A nanobody against an 8-oxo-dGTP diphosphatase from Muribaculaceae

Target sequence: MKRRKHYNVVAAVVEVDGKVLCMQRGTTRYSYTSHRWEFPGGKVEEGETPEQALHRELLEEMALDVEVHELLATVTHDYPDFTITLTAYRCTALTTAFTMREHASSRWLPWDKLPTLDWCAADKKLISGFSNTPSKL

Starting nanobody sequence: QVQLQESGGGLVQAGGSLRLSCAASGSISSFDIVGWYRQAPGKQRELVAVIFYGKLYYADSVKGRFTISRDNAKNTVYLQMDSLRPEDTAVYYCNAYNSTPNSPSYWGQGTQVTVSS

The predicted pose of the binder on its target:
Amino acid sequence: MKRRKHYNVVAAVVEVDGKVLCMQRGTTRYSYTSHRWEFPGGKVEEGETPEQALHRELLEEMALDVEVHELLATVTHDYPDFTITLTAYRCTALTTAFTMREHASSRWLPWDKLPTLDWCAADKKLISGFSNTPSKL
Amino acid sequence: QVQLQESGGGLVQAGGSLRLSCAASGSISSFDIVGWYRQAPGKQRELVAVIFYGKLYYADSVKGRFTISRDNAKNTVYLQMDSLRPEDTAVYYCNAYNSTPNSPSYWGQGTQVTVSS
């Protein structure tokens, strides 16, 4: 018997020239995240700070290096099979080229166009919180 | 305040080798993340190699050919570039920073690497 998992996840809101990097998941184990959009990032591992995890995940998954700036939002979402606490940081790119090792697609969108994508539920909550926070928003 | 200075660039024949050095004016050991980046004319700047808390990461295009290292006693980061190709032609930049939010990153001024066919 397994207890319901709770993941601590960090996300990078990478802004370049007024546009934000959005990533589309491929097929996932769960229908509610499969082919949905998310910000790049990943799980915080034991012994890491959230910032260390963010840098590591972007380097490993995308060969993308960023400068990490302010915390934008933290949301908690209960999916049917697990709970996620998702913490987003505003980032600027140290590199603008990247490799997609894990994601099916990517887009750069202006902040006001973010709601046009079919986001994972947790990421959708993050976006709702952004509308009143940074100077670009 | 830290200043970074790259050296070791130049013209080299395809298949050849170069070793780039990045000398720091302050202690390089104070940075959690140090790396090499490159930008070819008309292209975006890309990651080449990074030392992240002692772990090494390489762009796919250079794996097996380039080796990043650092020598804290000499306050220097190195990029050994072997089996060079014309596609490696670029200005190479050294960068250092910490993962702390809003910490500044420090860039060198760049060194030109030109690989002739």

The site on the target comprised a helix bearing E51, Q52, H55, R56, L59 and E60, a stretch from D65 to H69 that was mostly strand, and a loop containing L94 and R101. It offered several carboxylates interspersed with nonpolar surface. The nanobody's CDR2 lay against the helix, its CDR3 followed the strand, and its framework met the loop. Residues were numbered sequentially along each chain, without an antibody numbering scheme.

All structures and binding outcomes described here were computed, and none was measured. Each variant carried mutations in the binder and was compared with the parent, the best design up to that point.

Once S99->D was made, the predicted interaction with the target was undermined. In the parent, this CDR3 serine only grazed the target's E51, Q52 and H55. The variant could not be placed reliably on the target. A carboxylate near the target's E51 may have been repelled, or the position may have had little room.

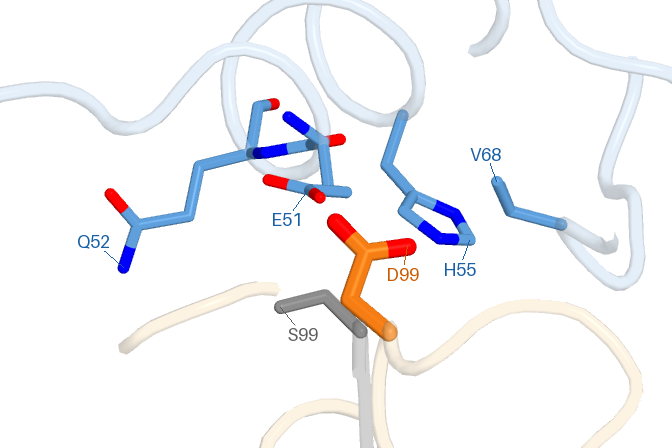
S99->D is overlaid on the parent's pose near the target's E51, Q52, H55 and V68, with the old side chain gray, the new one orange and the target blue. Here and below, any dashes link polar atoms that lie close in one sampled model; the text follows the consensus of the predictions, so the two can differ.

In the variant with K55->L and Y58->E, both in CDR2, the modelled bond with the target was weaker than in the parent. The binder's K55 had formed a salt bridge with the target's E60, and its Y58 had brushed the target's R101. No dependable pose emerged. Leucine cannot form a salt bridge, but the effects of the two mutations could not be separated.

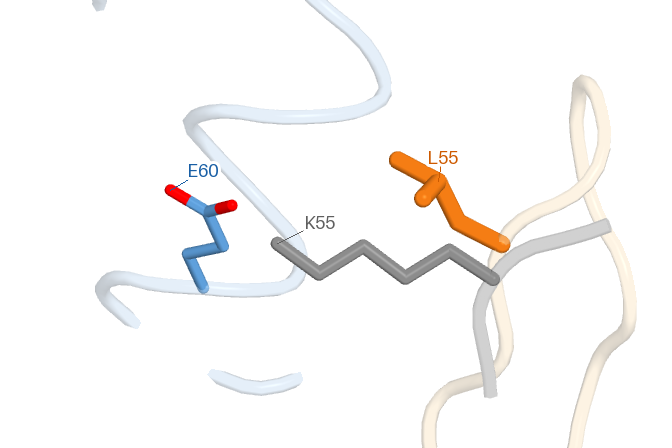
K55->L is shown with the target's E60.

Carrying Y57->G, the binder formed a weaker predicted interaction than the parent did. This CDR2 tyrosine had rested against the target's L59 and E60 and hydrogen-bonded to E60. Glycine offers no side chain for either role and loosens the backbone, which may explain why the variant's placement was uncertain.

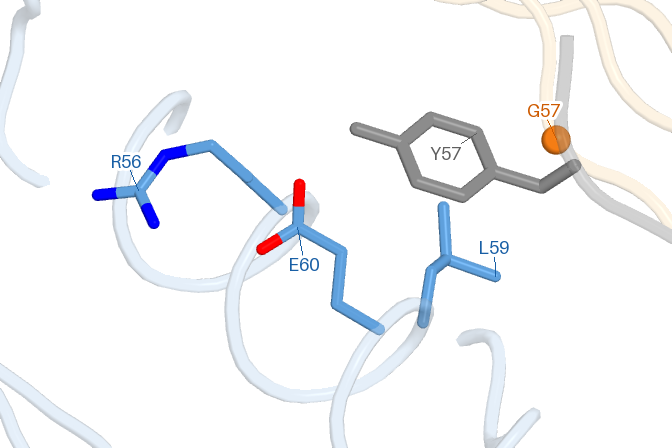
Y57->G is shown with the target's R56, L59 and E60.

Y53->F with S99->R: predicted binding deteriorated. The binder's Y53 had leaned on the target's Q52, near the helix residues that its S99 skimmed. One mutation removed a hydroxyl and the other added bulk and charge. With no trustworthy pose, neither could be singled out.

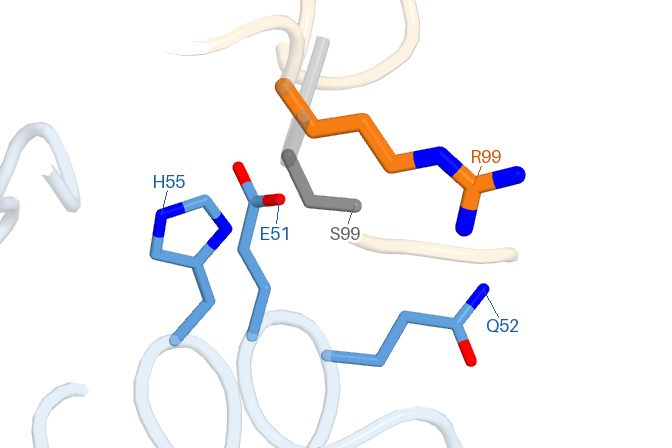
S99->R is shown with the target's E51, Q52 and H55.

With Y57->R, computed affinity was diminished. Arginine could in principle have paired with the target's E60, but no well-defined complex resulted. A complementary charge apparently did not replace the ring that had covered the target's L59 and E60.

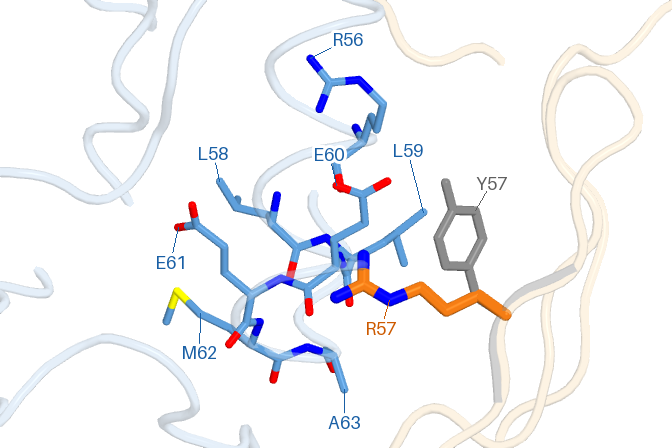
Y57->R is overlaid on the parent's pose beside the target's R56 and L58 through A63.

The next variant combined Y57->V and S99->N, and its predicted affinity was lowered. Valine kept nonpolar character but lacked the tyrosine's reach and its hydroxyl for the target's E60, while asparagine enlarged the serine facing the helix. The binding mode was unresolved, and either mutation could have been responsible.

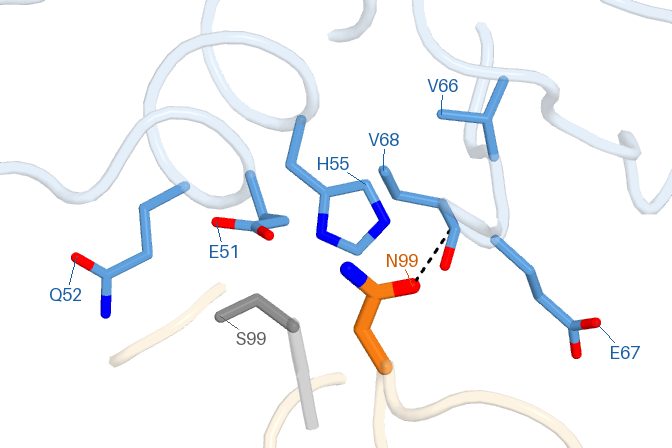
S99->N is shown with the target's E51, Q52, H55 and V66 through V68.

Once Y57->W and S99->T were introduced, the modelled interaction was weakened. Both were conservative, keeping an aromatic ring for the target's L59 and a hydroxyl near its Q52, yet the pose became unreliable. Added bulk at either position might have spoiled the fit.

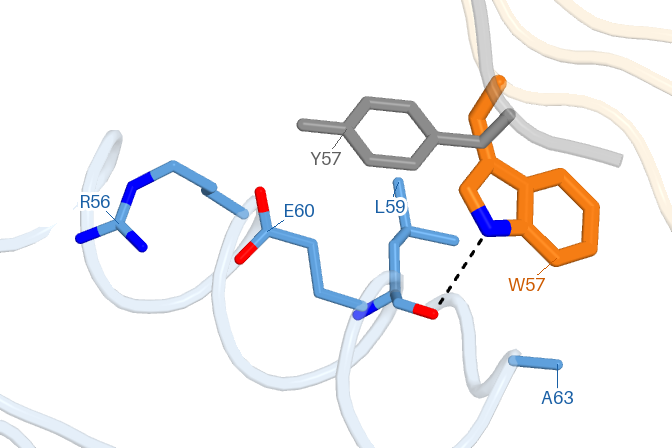
Y57->W is shown with the target's R56, L59, E60 and A63.

In the Y57->S variant, the predicted bond was weaker than in the parent, and no convincing pose was found. Serine kept a hydroxyl, but on a side chain probably too short to reproduce the tyrosine's contacts with the target's L59 and E60.

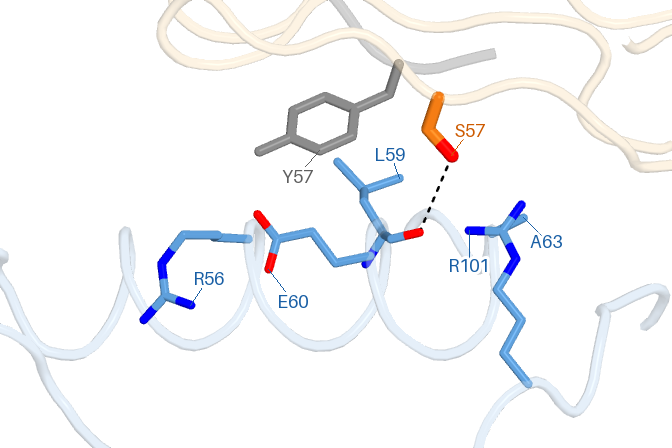
Y57->S is shown with the target's R56, L59, E60, A63 and R101.

Carrying S99->K, the binder was expected to engage the target less strongly than the parent. Lysine might have complemented the target's E51, but the complex was poorly defined. Since both charges had now fared badly on their own at this position, a need for a small, neutral residue seemed likelier than simple repulsion.

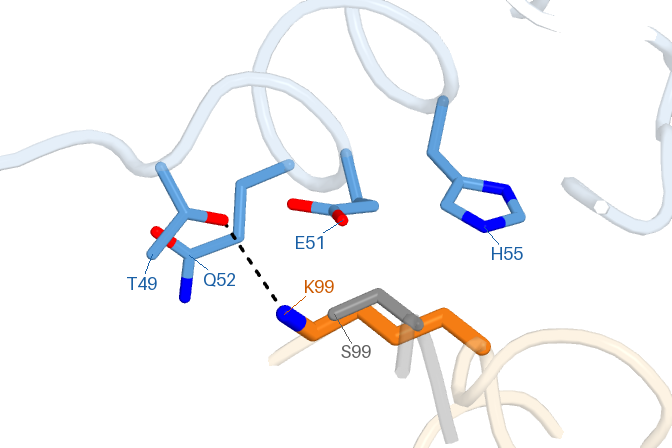
S99->K is shown with the target's T49, E51, Q52 and H55.

N102->V: modelled binding fell below the parent's. This CDR3 asparagine had made a backbone-to-backbone hydrogen bond with the target's V68, and had both touched and hydrogen-bonded to its H69. The variant had no reliable placement. Valine lacks the side-chain amide, and its branching may have disfavored the loop shape needed to pair with the strand.

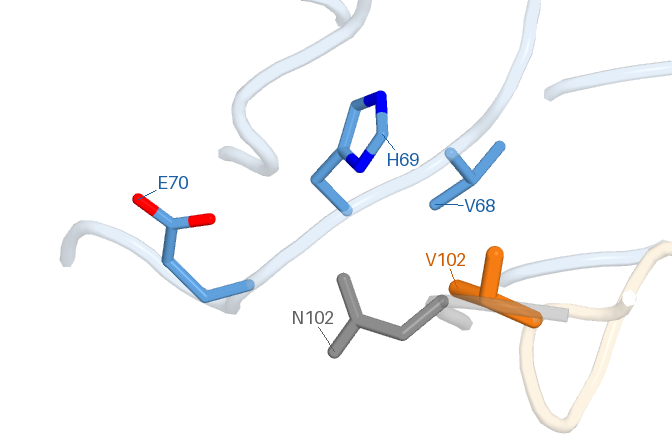
N102->V is overlaid on the parent's pose near the target's V68, H69 and E70.

With Y58->H and S99->R together, predicted affinity was reduced. The binder's Y58 had made only glancing contact with the target's R101, as had its S99 with the helix, yet the pose was again in doubt. The result agreed with the earlier replacements of S99, although the histidine may have contributed.

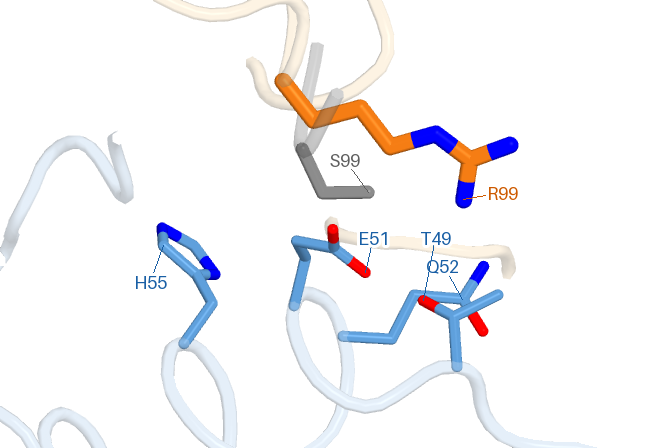
S99->R is shown with the target's T49, E51, Q52 and H55.

Another variant carried Y97->K in CDR3, and its predicted affinity was raised. The tyrosine had lain against the target's H55, D65 and L94 and hydrogen-bonded to D65. Lysine gave up that packing for a salt bridge with D65 and a hydrogen bond to the target's V66 backbone. A carboxylate beside a backbone carbonyl is a natural setting for a cation, which probably accounted for the gain. Elsewhere, the binder's I33 met the target's H55, while some contacts with the target's E67, H69 and T96 lapsed. This variant became the parent.

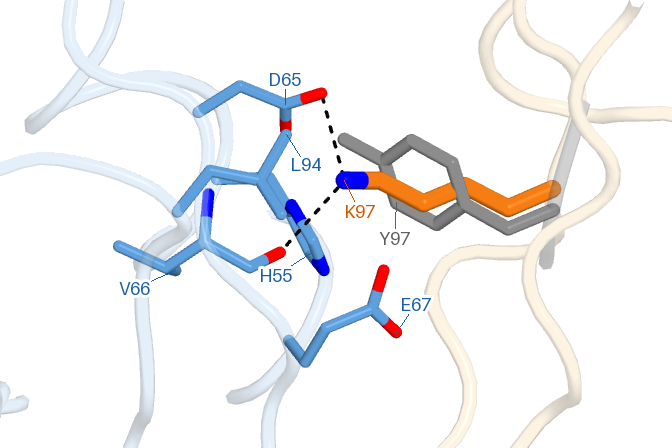
Y97->K is shown with the target's H55, D65, V66, E67 and L94.

Once K97->R was made, the computed interaction was strengthened. Arginine kept the lysine's bonds to the target's D65 and V66, added a hydrogen bond to its H55 and restored packing against its L94. The broad, flat guanidinium group seemed to unite the lysine's charge with some of the tyrosine's surface. The gain came even though the binder's K55 lost its salt bridge with the target's E60 and lay near the like-charged target R56. The arginine was carried forward.

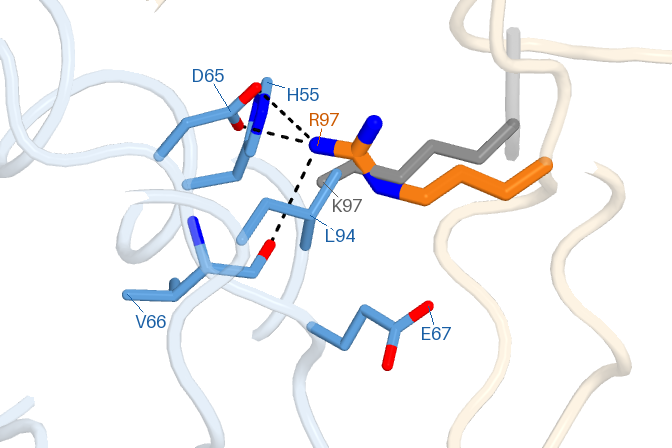
K97->R is shown with the target's H55, D65, V66, E67 and L94.

In the variant with I33->L in CDR1 and F52->H in CDR2, the predicted bond was stronger than in the parent. Leucine touched the target's H55, as isoleucine had. The phenylalanine had covered the target's H55, R56 and L59, whereas histidine lay against Q52 and H55. The binder's K55 regained its salt bridge with the target's E60, and its Y53 hydrogen-bonded to the target's Q52. The pair may have let CDR2 settle better on the helix, but neither mutation could be credited alone. Both were kept.

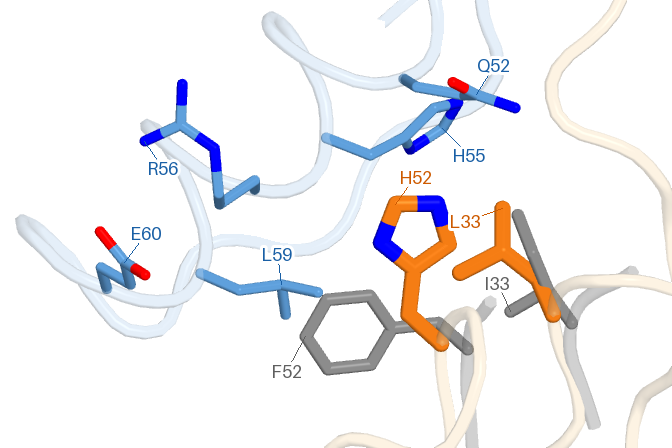
F52->H and I33->L are shown with the target's Q52, H55, R56, L59 and E60.

Carrying Y57->N and S105->M, the binder formed a weaker modelled interaction than the parent did. Asparagine still touched the target's L59 but no longer its E60. In CDR3, methionine exchanged the serine's hydrogen bond to the target's E67 for packing against E67 and L94, and the binder's N102 lost its backbone bond to the target's V68. The new nonpolar contact apparently did not offset the combined losses.

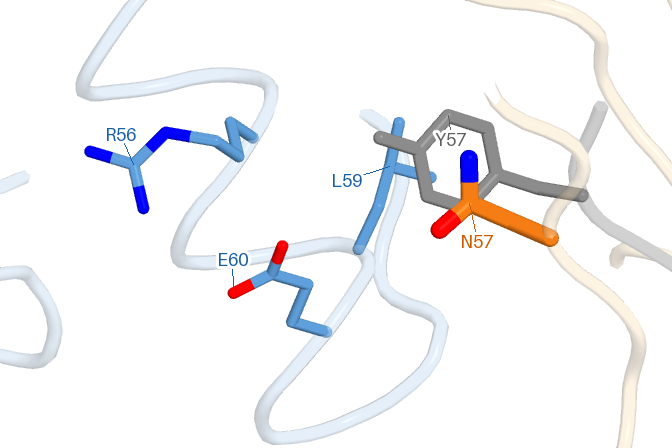
Y57->N is shown with the target's R56, L59 and E60.

Y57->F with R97->F: predicted binding deteriorated sharply, and no credible pose remained. The tyrosine had covered the target's L59 and E60, and the arginine had engaged its D65, V66 and L94. Phenylalanine can supply neither a salt bridge nor a side-chain hydrogen bond, so losing the arginine was a plausible main cause, though it was not tested alone.

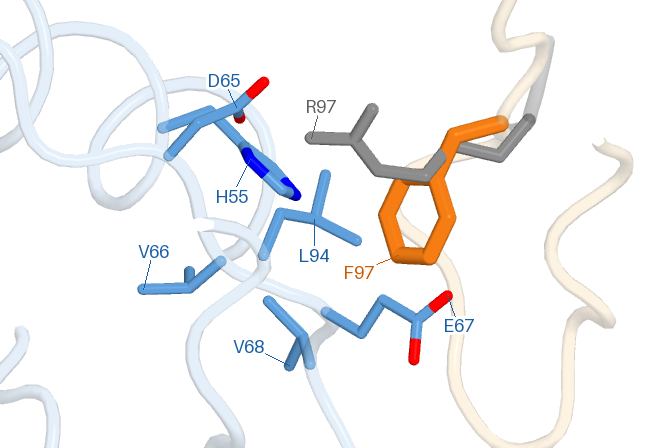
R97->F is overlaid on the parent's pose near the target's H55, D65 through V68, and L94.

With L56->T and P101->A, computed affinity was improved. Position 56 in CDR2 had no consistent target contact before or after. In CDR3, the proline had touched the target's E51, V68 and Y89, and alanine kept only V68 and Y89. The contacts did not explain the gain, which may have come from a change in either loop's conformation. Both mutations passed into the new parent.

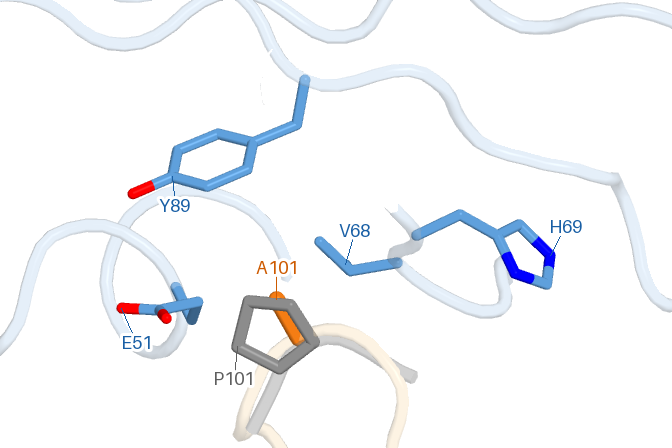
P101->A is shown with the target's E51, V68, H69 and Y89.

Y57->R was then tried in this parent, and predicted affinity was lowered. This time a pose was resolved. Arginine touched the target's L59 but lost the tyrosine's packing against E60 and formed no salt bridge with it. The binder's K55 also lost its own bridge to that glutamate, suggesting that the ring had helped to organize this part of the interface.

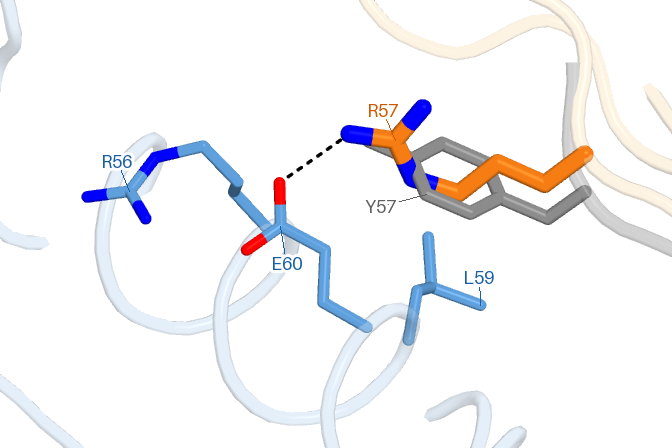
Y57->R is shown with the target's R56, L59 and E60.

The best design overall carried I33->L, F52->H, L56->T, Y97->R and P101->A. It had a well-defined modelled interface and was predicted to bind far better than the starting nanobody.

Final sequence: QVQLQESGGGLVQAGGSLRLSCAASGSISSFDLVGWYRQAPGKQRELVAVIHYGKTYYADSVKGRFTISRDNAKNTVYLQMDSLRPEDTAVYYCNARNSTANSPSYWGQGTQVTVSS

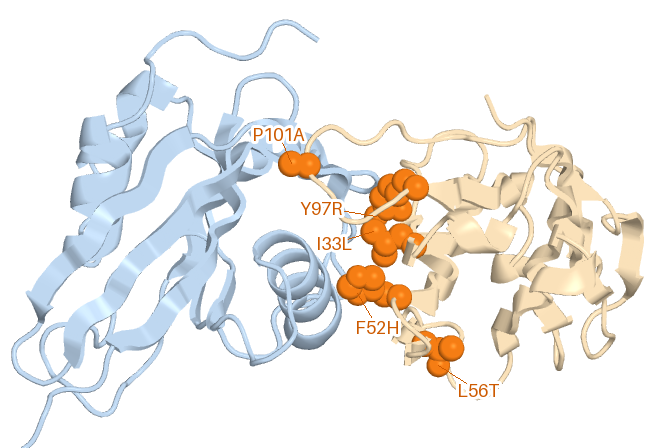
The final complex is shown with the target pale blue, the binder pale orange and the side chains that differ from the start as orange spheres.

The predictions favored a long cation at binder position 97, arginine above lysine, to pair with the target's D65, bond to its V66 backbone and rest on its L94. Against the helix, they favored tyrosine at binder position 57, covering the target's L59 and E60, with the binder's K55 nearby to pair with E60. The binder's L33 and H52 were favored jointly beside the target's H55, as were its T56 and A101 for less evident reasons. Along the strand, the preferred design kept the binder's polar N102 and S105, bonded to the target's V68 and E67. The framework residues Y37, R45, D60 and W107 engaged the target's D65, L94 and R101 but were never varied.

The predictions argued against replacing the binder's Y57, putting a larger or charged residue in place of its lightly contacting S99, or substituting valine for its N102. A nearby target carboxylate was not reason enough to add a positive charge, which improved modelled binding at binder position 97 but weakened it at 57 and 99.